# Interface mutations in an antibody Fv against an ArpU family transcriptional regulator

Target, an ArpU family transcriptional regulator: MSAQVQEQLSFLQPVNETEVRKAVVKELKEYKTLRVALQNRQELREKGIGQLFPRLQPTETINELKANQIDRALQYSLDEIERRIVEEKYLSTSRVKDINVYLDLGLTKDQYYTKKKDAIRQIATALGMI

Starting Fv, numbered sequentially along each chain: VH: QVQLQESGPGLVAPSQSLSITCTVSGFSLTDYDVNWVRQPPGKGLEWLGMIYLTGKKKYNSALKSRLSISKDNSKSQVFLKMNSLHTDDTARYYCARTPSRRMDYWGQGTTVTVSS VL: DIVLTQSPASLSASVGETVTITCRASGNIGYYLAWYQQKQGKSPQLLVYYTSKLADGVPSRFSGSGSGTQYSLKINSLQPDDFGSYYCQHTNKGYTFGGGTKLEIK

Backbone model:
């Protein structure tokens, strides 16, 4: 086994927390839309209708895979408070401020940001981003 | 094994107070919210309130002035108190464990009858 | 305050049939819709959460769907054990239950 392979693997430990957060948040926003798209497709299948709008990209299988992987990350990689934070901050129907989330959950500011950071890292790991 | 069990007074007079204890096992009250729900005879489910894993409380706005929820994490107990009882408060009272926005385990419930 | 209206209030169906129960919200409620089954004399049991996710141990013949203000619980191939009452439940900052649907199996 070459030293270059071992050096390259050890090089992967440091992460840019801001970049990871931005990437995870982008995927969570897309996930909200993917759920709607999958529900719409299920309705068409149940009605025996092929397609109502033009298909601009061949995304059907990729969308299902992404939604399922994000579902598993949310359900199985987070503790309860981590999941609550992600759901309230990133998956709600309206934009909410961090202070409103941690006051609503009964968390201190420090508890909230520690758990949010941990949740983001767990999701990134589960999705293979880091 | 996750279990919740309610223990209450059975029969209570109008204008008195109701106290119910929910004893839990198989999980920690520091890890999960607990909700209180009641069901009058032959009727549907009515949410009463909840206590968050953090200790924060929320109540049904229609009942808020009469309700108090508390817990003792070390004893694995959640408490419901309701003041100024009416005969309409006759119901089966449940506690339920609540991971993220769903009530996944329920107690068997305890029946409380409010009657003179 | 969001009101959940279930329909039908009751229905009868035979073993092996497929039934659909609906839950309509008075305003948009989003993803966090759950369904519960309550057999006579028993506590409610979680069937579906997050609109379409099955709780652990729930058979795949149950399915949930919907968005916005319209949600459905579908039960394929009814079994004798499926009779009872069904409740939808919404959460935002508190919890709200629908009025229930009684399913009778003949």
């Amino acid at each position: 086994m070459s030293a270059q392979v071992q050096e390259q693997l050890s090089f992967l430990q440091p992460v840019n927390e801001t970049e990871v957060r931005k990437a995870v948040v982008k995927e969570l926003k897309e996930y909200k839309t993917l759920r709607v798209a999958l529900q719409n497709r299920q309705e068409l299948r149940e009605k025996g209708i092929g397609q109502l709008f033009p298909r601009l990209q061949p995304t059907e299988t990729i969308n299902e895979l992404k939604a399922n992987q994000i579902d598993r990350a949310l359900q199985y990689s987070l503790d309860e408070i981590e999941r609550r934070i992600v759901e309230e901050k990133y998956l709600s129907t309206s934009r909410v401020k961090d202070i409103n989330v941690y006051l609503d959950l009964g968390l201190t500011k420090d508890q909230y940001y520690t758990k949010k950071k941990d949740a983001i890292r767990q999701i990134a790991t589960a999705l293979g981003m880091i | 094994q996750v279990q919740l069990q309610e223990s209450g007074p059975g029969l209570v007079a109008p204008s008195q107070s109701l106290s119910i204890t929910c004893t839990v096992s198989g999980f920690s009250l520091t890890d999960y919210d607990v909700n209180w729900v009641r069901q009058p005879p032959g009727k549907g489910l009515e949410w009463l309130g909840m206590i968050y894993l953090t200790g924060k409380k929320k109540y049904n706005s229609a009942l808020k002035s009469r309700l108090s929820i508390s817990k003792d994490n070390s004893k694995s107990q959640v408490f419901l108190k309701m003041n100024s009882l009416h005969t309409d408060d006759t119901a089966r009272y449940y506690c339920a464990r609540t991971p993220s926005r769903r009530m996944d385990y329920w107690g068997q419930g305890t029946t409380v009858t409010v009657s003179s | 305050d969001i009101v959940l209206t279930q329909s039908p209030a009751s229905l009868s169906a035979s073993v092996g049939e497929t039934v659909t129960i609906t839950c309509r919200a008075s305003g948009n409620i989003g993803y966090y819709l759950a369904w519960y089954q309550q057999k006579q004399g028993k506590s409610p049991q979680l069937l579906v959460y997050y609109t379409s996710k099955l709780a652990d141990g729930v058979p795949s013949r149950f399915s949930g769907s919907g968005s916005g203000t319209q949600y459905s619980l579908k039960i394929n191939s009814l079994q004798p054990d499926d009779f009872g009452s069904y409740y939808c439940q919404h959460t935002n900052k508190g919890y709200t239950f629908g009025g229930g649907t009684k399913l009778e199996i003949k």

All structures and outcomes are computational predictions, not experimental measurements.

## CDR-H2 and the VL tyrosines

The first variant combined VH Y52W + VL Y50W. VH Tyr52 had rested against target Leu105, and VL Tyr50 had hydrogen-bonded to target Glu87. Engineered into the starting design, the pair greatly loosened predicted binding. No reliable complex was obtained; either of the larger rings may have crowded its site.

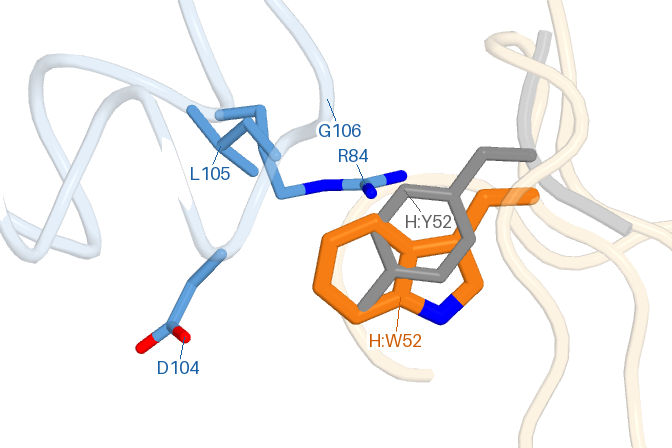
VH Y52W near target Arg84, Asp104, Leu105 and Gly106, with the old side chain gray, the new one orange and target residues blue. In every panel, a dashed line is a polar contact in that particular model; a bond that most other predictions lack is treated as absent in the text.

VH Y52W + L53F changed Tyr52 along with Leu53, which lay against target Glu80 and Ile81. With these in place, predicted binding fell sharply, and the binding mode was again uncertain. The shared tryptophan was a likely cause, although it was never tested alone.

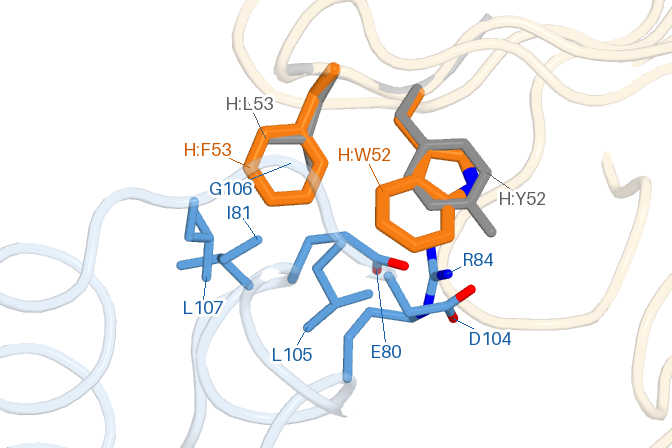
VH Y52W + L53F, overlaid on the earlier pose, near target Glu80, Ile81, Arg84 and Asp104 to Leu107.

VH Y52R + VL Y31L replaced the rings contacting target Leu105 and Arg35, respectively. In the model, this variant appeared to match the current lead, still the starting design. VH Arg52 kept the Leu105 contact and formed a salt bridge and a backbone hydrogen bond with target Asp104, but approached the like-charged target Arg84. VL Leu31 only grazed the target. Gains and losses probably cancelled.

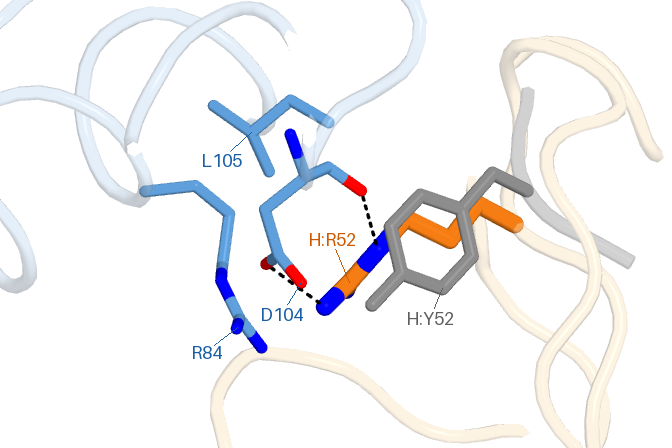
VH Y52R beside target Arg84, Asp104 and Leu105.

## CDR-H3 and neighboring loops

VH D31N + R101P altered Asp31, which brushed target Glu80, and Arg101, which formed salt bridges with target Glu87 and Glu88. The change seemed to do little to predicted binding. Those bridges vanished, as did the side-chain hydrogen bonds of VH Ser100, while VH Lys56 gained a salt bridge to target Asp104. The Arg101 bridges were apparently dispensable or compensated.

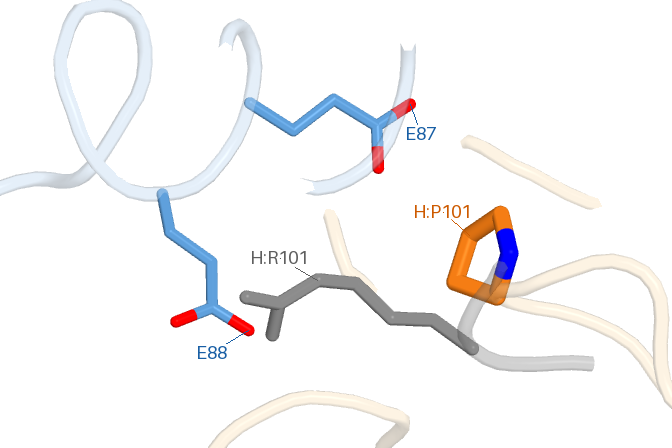
VH R101P beside target Glu87 and Glu88.

In VH P99F + VL N92E, the original proline had just reached target Glu80, and the asparagine had no persistent partner. The modelled association improved, and this variant became the current lead. VL Glu92 packed against target Thr93 and hydrogen-bonded to its side chain and backbone, a plausible gain from a longer hydrogen-bond acceptor. VH Phe99 made only light contacts, though neighboring Ser100 now packed against target Arg83. Neither mutation could be credited alone.

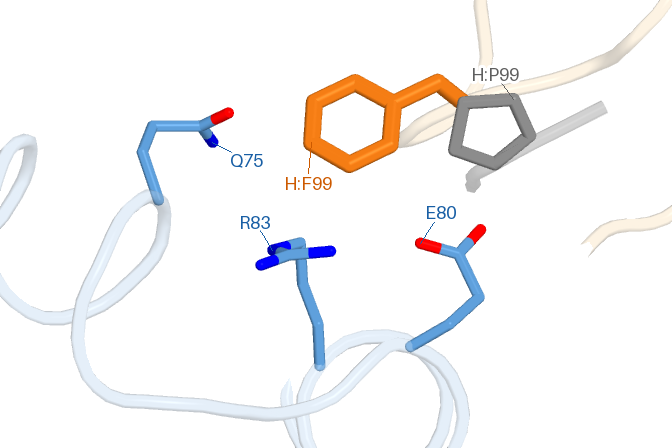
VH P99F near target Gln75, Glu80 and Arg83.

VH D31P + VL Y32Q replaced the aspartate skimming target Glu80 and the ring lying against target Glu87. Per the model, binding moved steeply downward, leaving no credible pose. Glutamine may have lacked the flat packing surface needed, or proline may have distorted CDR-H1.

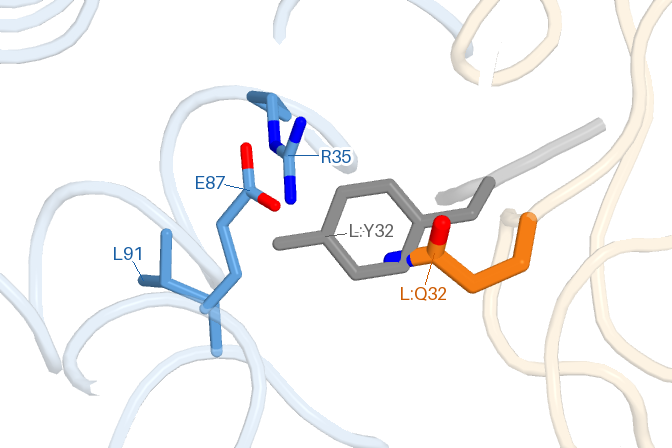
VL Y32Q near target Arg35, Glu87 and Leu91.

VH S100T + VL Y31F came next. Ser100 had contacted target Arg83 and hydrogen-bonded through its backbone to target Glu80, while Tyr31 had leaned on target Arg35. Introduced into the current lead, the mutations loosened predicted binding. VH Thr100 retained the serine's interactions, VL Phe31 shifted to target Lys32, and further contacts appeared elsewhere, so the contacts did not explain the decline.

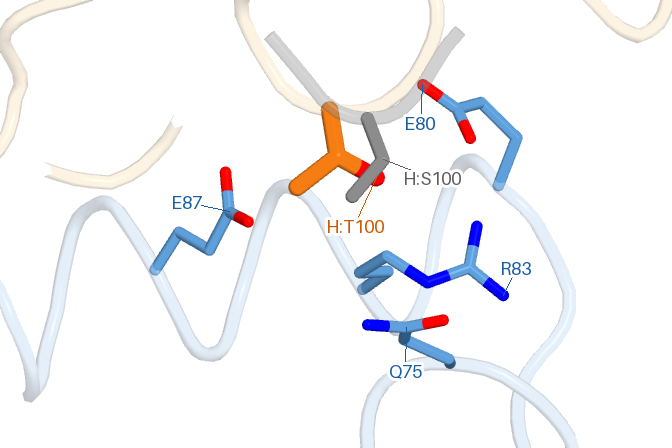
VH S100T among target Gln75, Glu80, Arg83 and Glu87.

## CDR-L1, CDR-L2 and the base of CDR-H3

VL Y32F + T51A removed hydroxyls from Tyr32, which packed against target Glu87, and Thr51, at the fringe of target Gln39. With both in place, predicted binding rose, and the pair was carried forward. VL Phe32 covered target Leu91 as well as Glu87, while VL Ser52 and the VL Tyr50 backbone gained hydrogen bonds to target Arg35. A nonpolar ring beside leucine and a better-seated CDR-L2 could both have contributed.

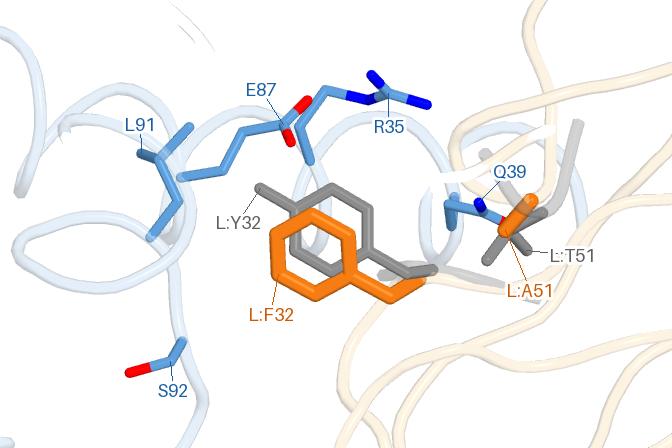
VL Y32F + T51A near target Arg35, Gln39, Glu87, Leu91 and Ser92.

VH R102S + VL Y49D changed residues that both met target Gln75, the arginine by hydrogen bonding and the framework tyrosine by packing. The variant was predicted to underperform the current lead. Neither shorter side chain held a stable contact, and VL Lys53 lost its salt bridge to target Asp71. Reach probably mattered here, and the new aspartate may also have been ill suited to the vicinity of Asp71.

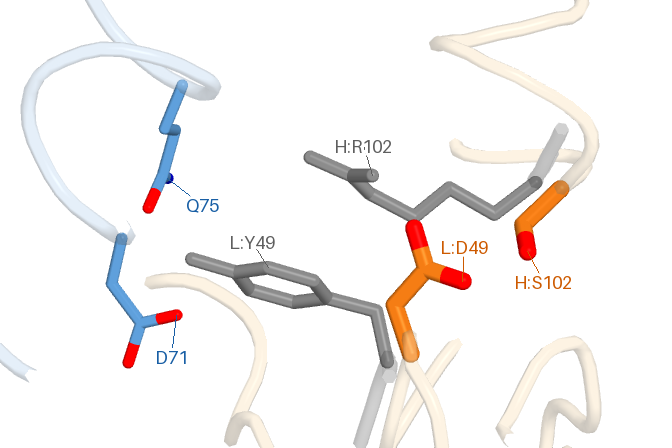
VH R102S + VL Y49D near target Asp71 and Gln75.

VH T98Q + VL I29V involved residues only marginally touching target Glu80 and Thr93, respectively. The change seemed to help predicted binding, and the variant became the current lead. Both positions remained peripheral, although VH Gln98 now brushed target Arg84 and VL Phe32 gained contact with target Ser92. Direct contacts explained little; subtle repositioning of the loops was one possibility.

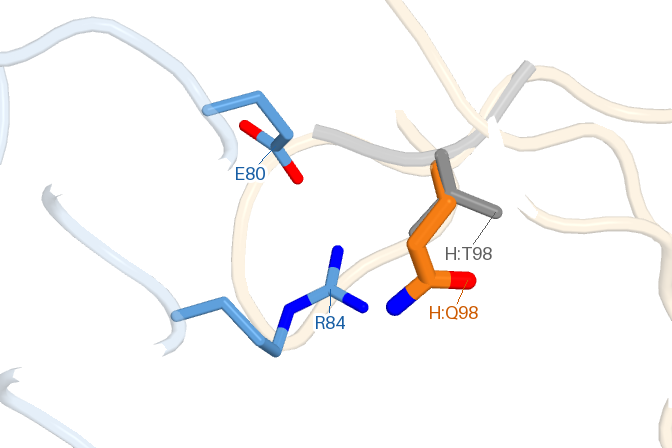
VH T98Q near target Glu80 and Arg84.

## Contacts around target Glu87 and Leu105

VH Y52D + VL F32N removed the ring on target Leu105 and the ring spanning target Glu87, Leu91 and Ser92. The computed association deteriorated severely, and no dependable pose emerged. Both short, polar replacements probably gave up packing, and the aspartate may have been repelled by target Asp104, with which arginine at this position had paired.

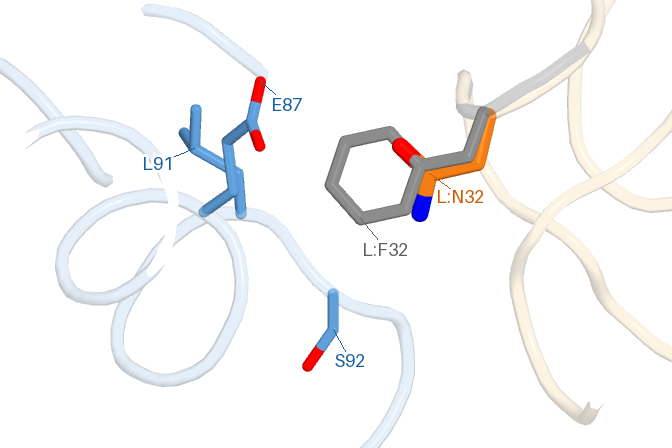
VL F32N, overlaid on the earlier pose, near target Glu87, Leu91 and Ser92.

VH S100P + VL E92Q altered the serine hydrogen-bonded to target Glu80 and Glu87 and the glutamate bonded to target Thr93. Per the model, binding moved far below that of the current lead, with no well-defined complex. Proline lacks both a backbone NH and a hydroxyl, so it could not donate hydrogen bonds to these carboxylates. Losing the charge at VL 92 may also have mattered.

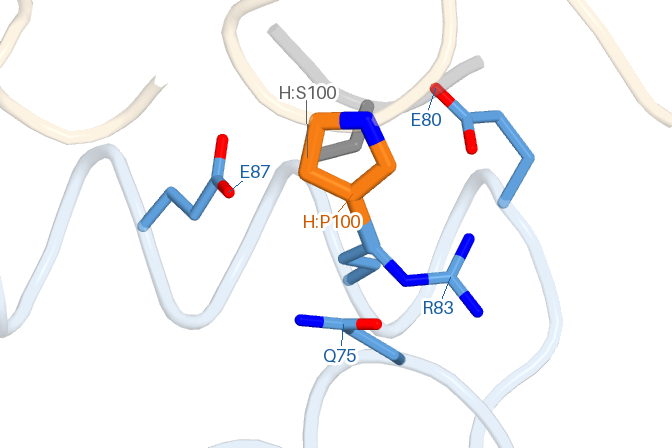
VH S100P among target Gln75, Glu80, Arg83 and Glu87.

In VL Y50H + S52N, both original residues had hydrogen-bonded to target Arg35, and Tyr50 had also packed against and bonded to target Glu87. Built into the current lead, the pair weakened predicted binding. The bonds to Arg35 survived, but VL His50 lost Glu87, and VL Lys53 sat close to the like-charged Arg35. Histidine was probably too short to substitute for tyrosine.

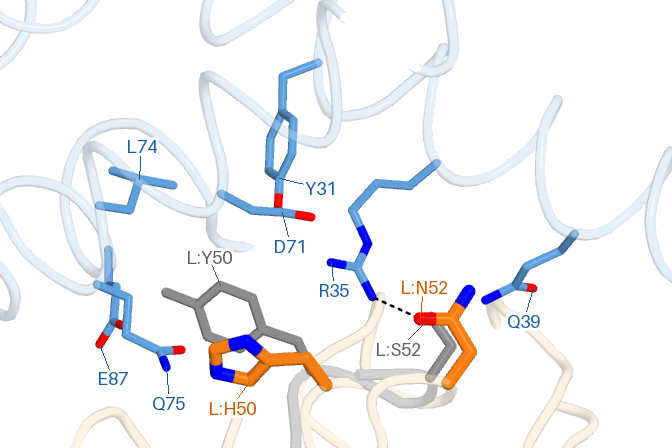
VL Y50H + S52N near target Tyr31, Arg35, Gln39, Asp71, Gln75 and Glu87.

VH R101Y + VL Y31L replaced the arginine bridging target Glu87 and Glu88 and the tyrosine contacting target Lys32 and Arg35. With these in place, predicted binding stayed about level, and the current lead was retained. VH Tyr101 packed against target Arg84 and Glu87, and VL Leu31 against target Arg35 and Leu91. New packing and relief of repulsion from Arg84 may have offset the lost salt bridges.

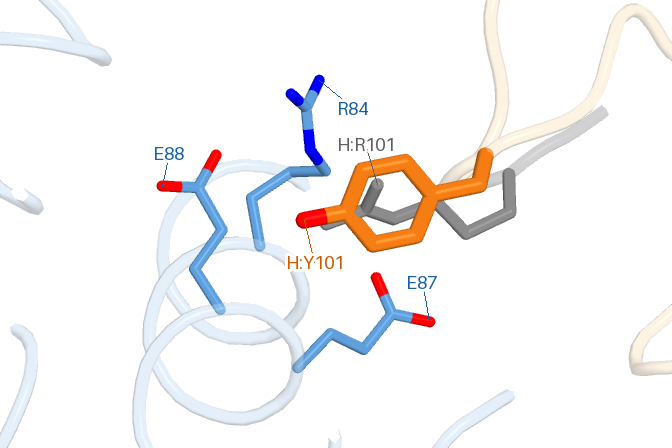
VH R101Y beside target Arg84, Glu87 and Glu88.

## The complete interface

The best design carried VH T98Q + P99F and VL I29V + Y32F + T51A + N92E. It had a confidently modelled interface and was predicted to bind far better than the starting Fv.

Final sequence: VH: QVQLQESGPGLVAPSQSLSITCTVSGFSLTDYDVNWVRQPPGKGLEWLGMIYLTGKKKYNSALKSRLSISKDNSKSQVFLKMNSLHTDDTARYYCARQFSRRMDYWGQGTTVTVSS VL: DIVLTQSPASLSASVGETVTITCRASGNVGYFLAWYQQKQGKSPQLLVYYASKLADGVPSRFSGSGSGTQYSLKINSLQPDDFGSYYCQHTEKGYTFGGGTKLEIK

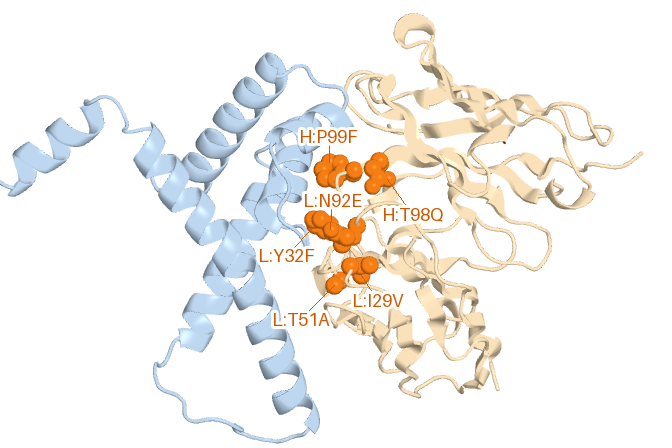
The final complex, with the target pale blue, the binder pale orange and side chains differing from the start shown as orange spheres.

Although every mutation was tested in a pair, the predictions favored a consistent arrangement around target Glu87: phenylalanine at VL 32, extending to target Leu91; tyrosine at VL 50; and serine at VH 100, its backbone bonded to target Glu80. They also favored glutamate at VL 92 for target Thr93, and long side chains at VH 102 and VL 49 for target Gln75. VH 52 accepted tyrosine or arginine against target Leu105. Salt bridges from VH Asp33 to target Arg84 and from VH Lys58 to target Asp104 were present in both the starting and final designs but were not tested. VH 101 tolerated loss of its charge, and VL 31 accepted leucine.

The predictions argued most strongly against variants with tryptophan or aspartate at VH 52, an amide side chain at VL 32, or proline at VH 31 or VH 100. They also disfavored replacing VL Tyr50 or shortening the side chains that reach target Gln75.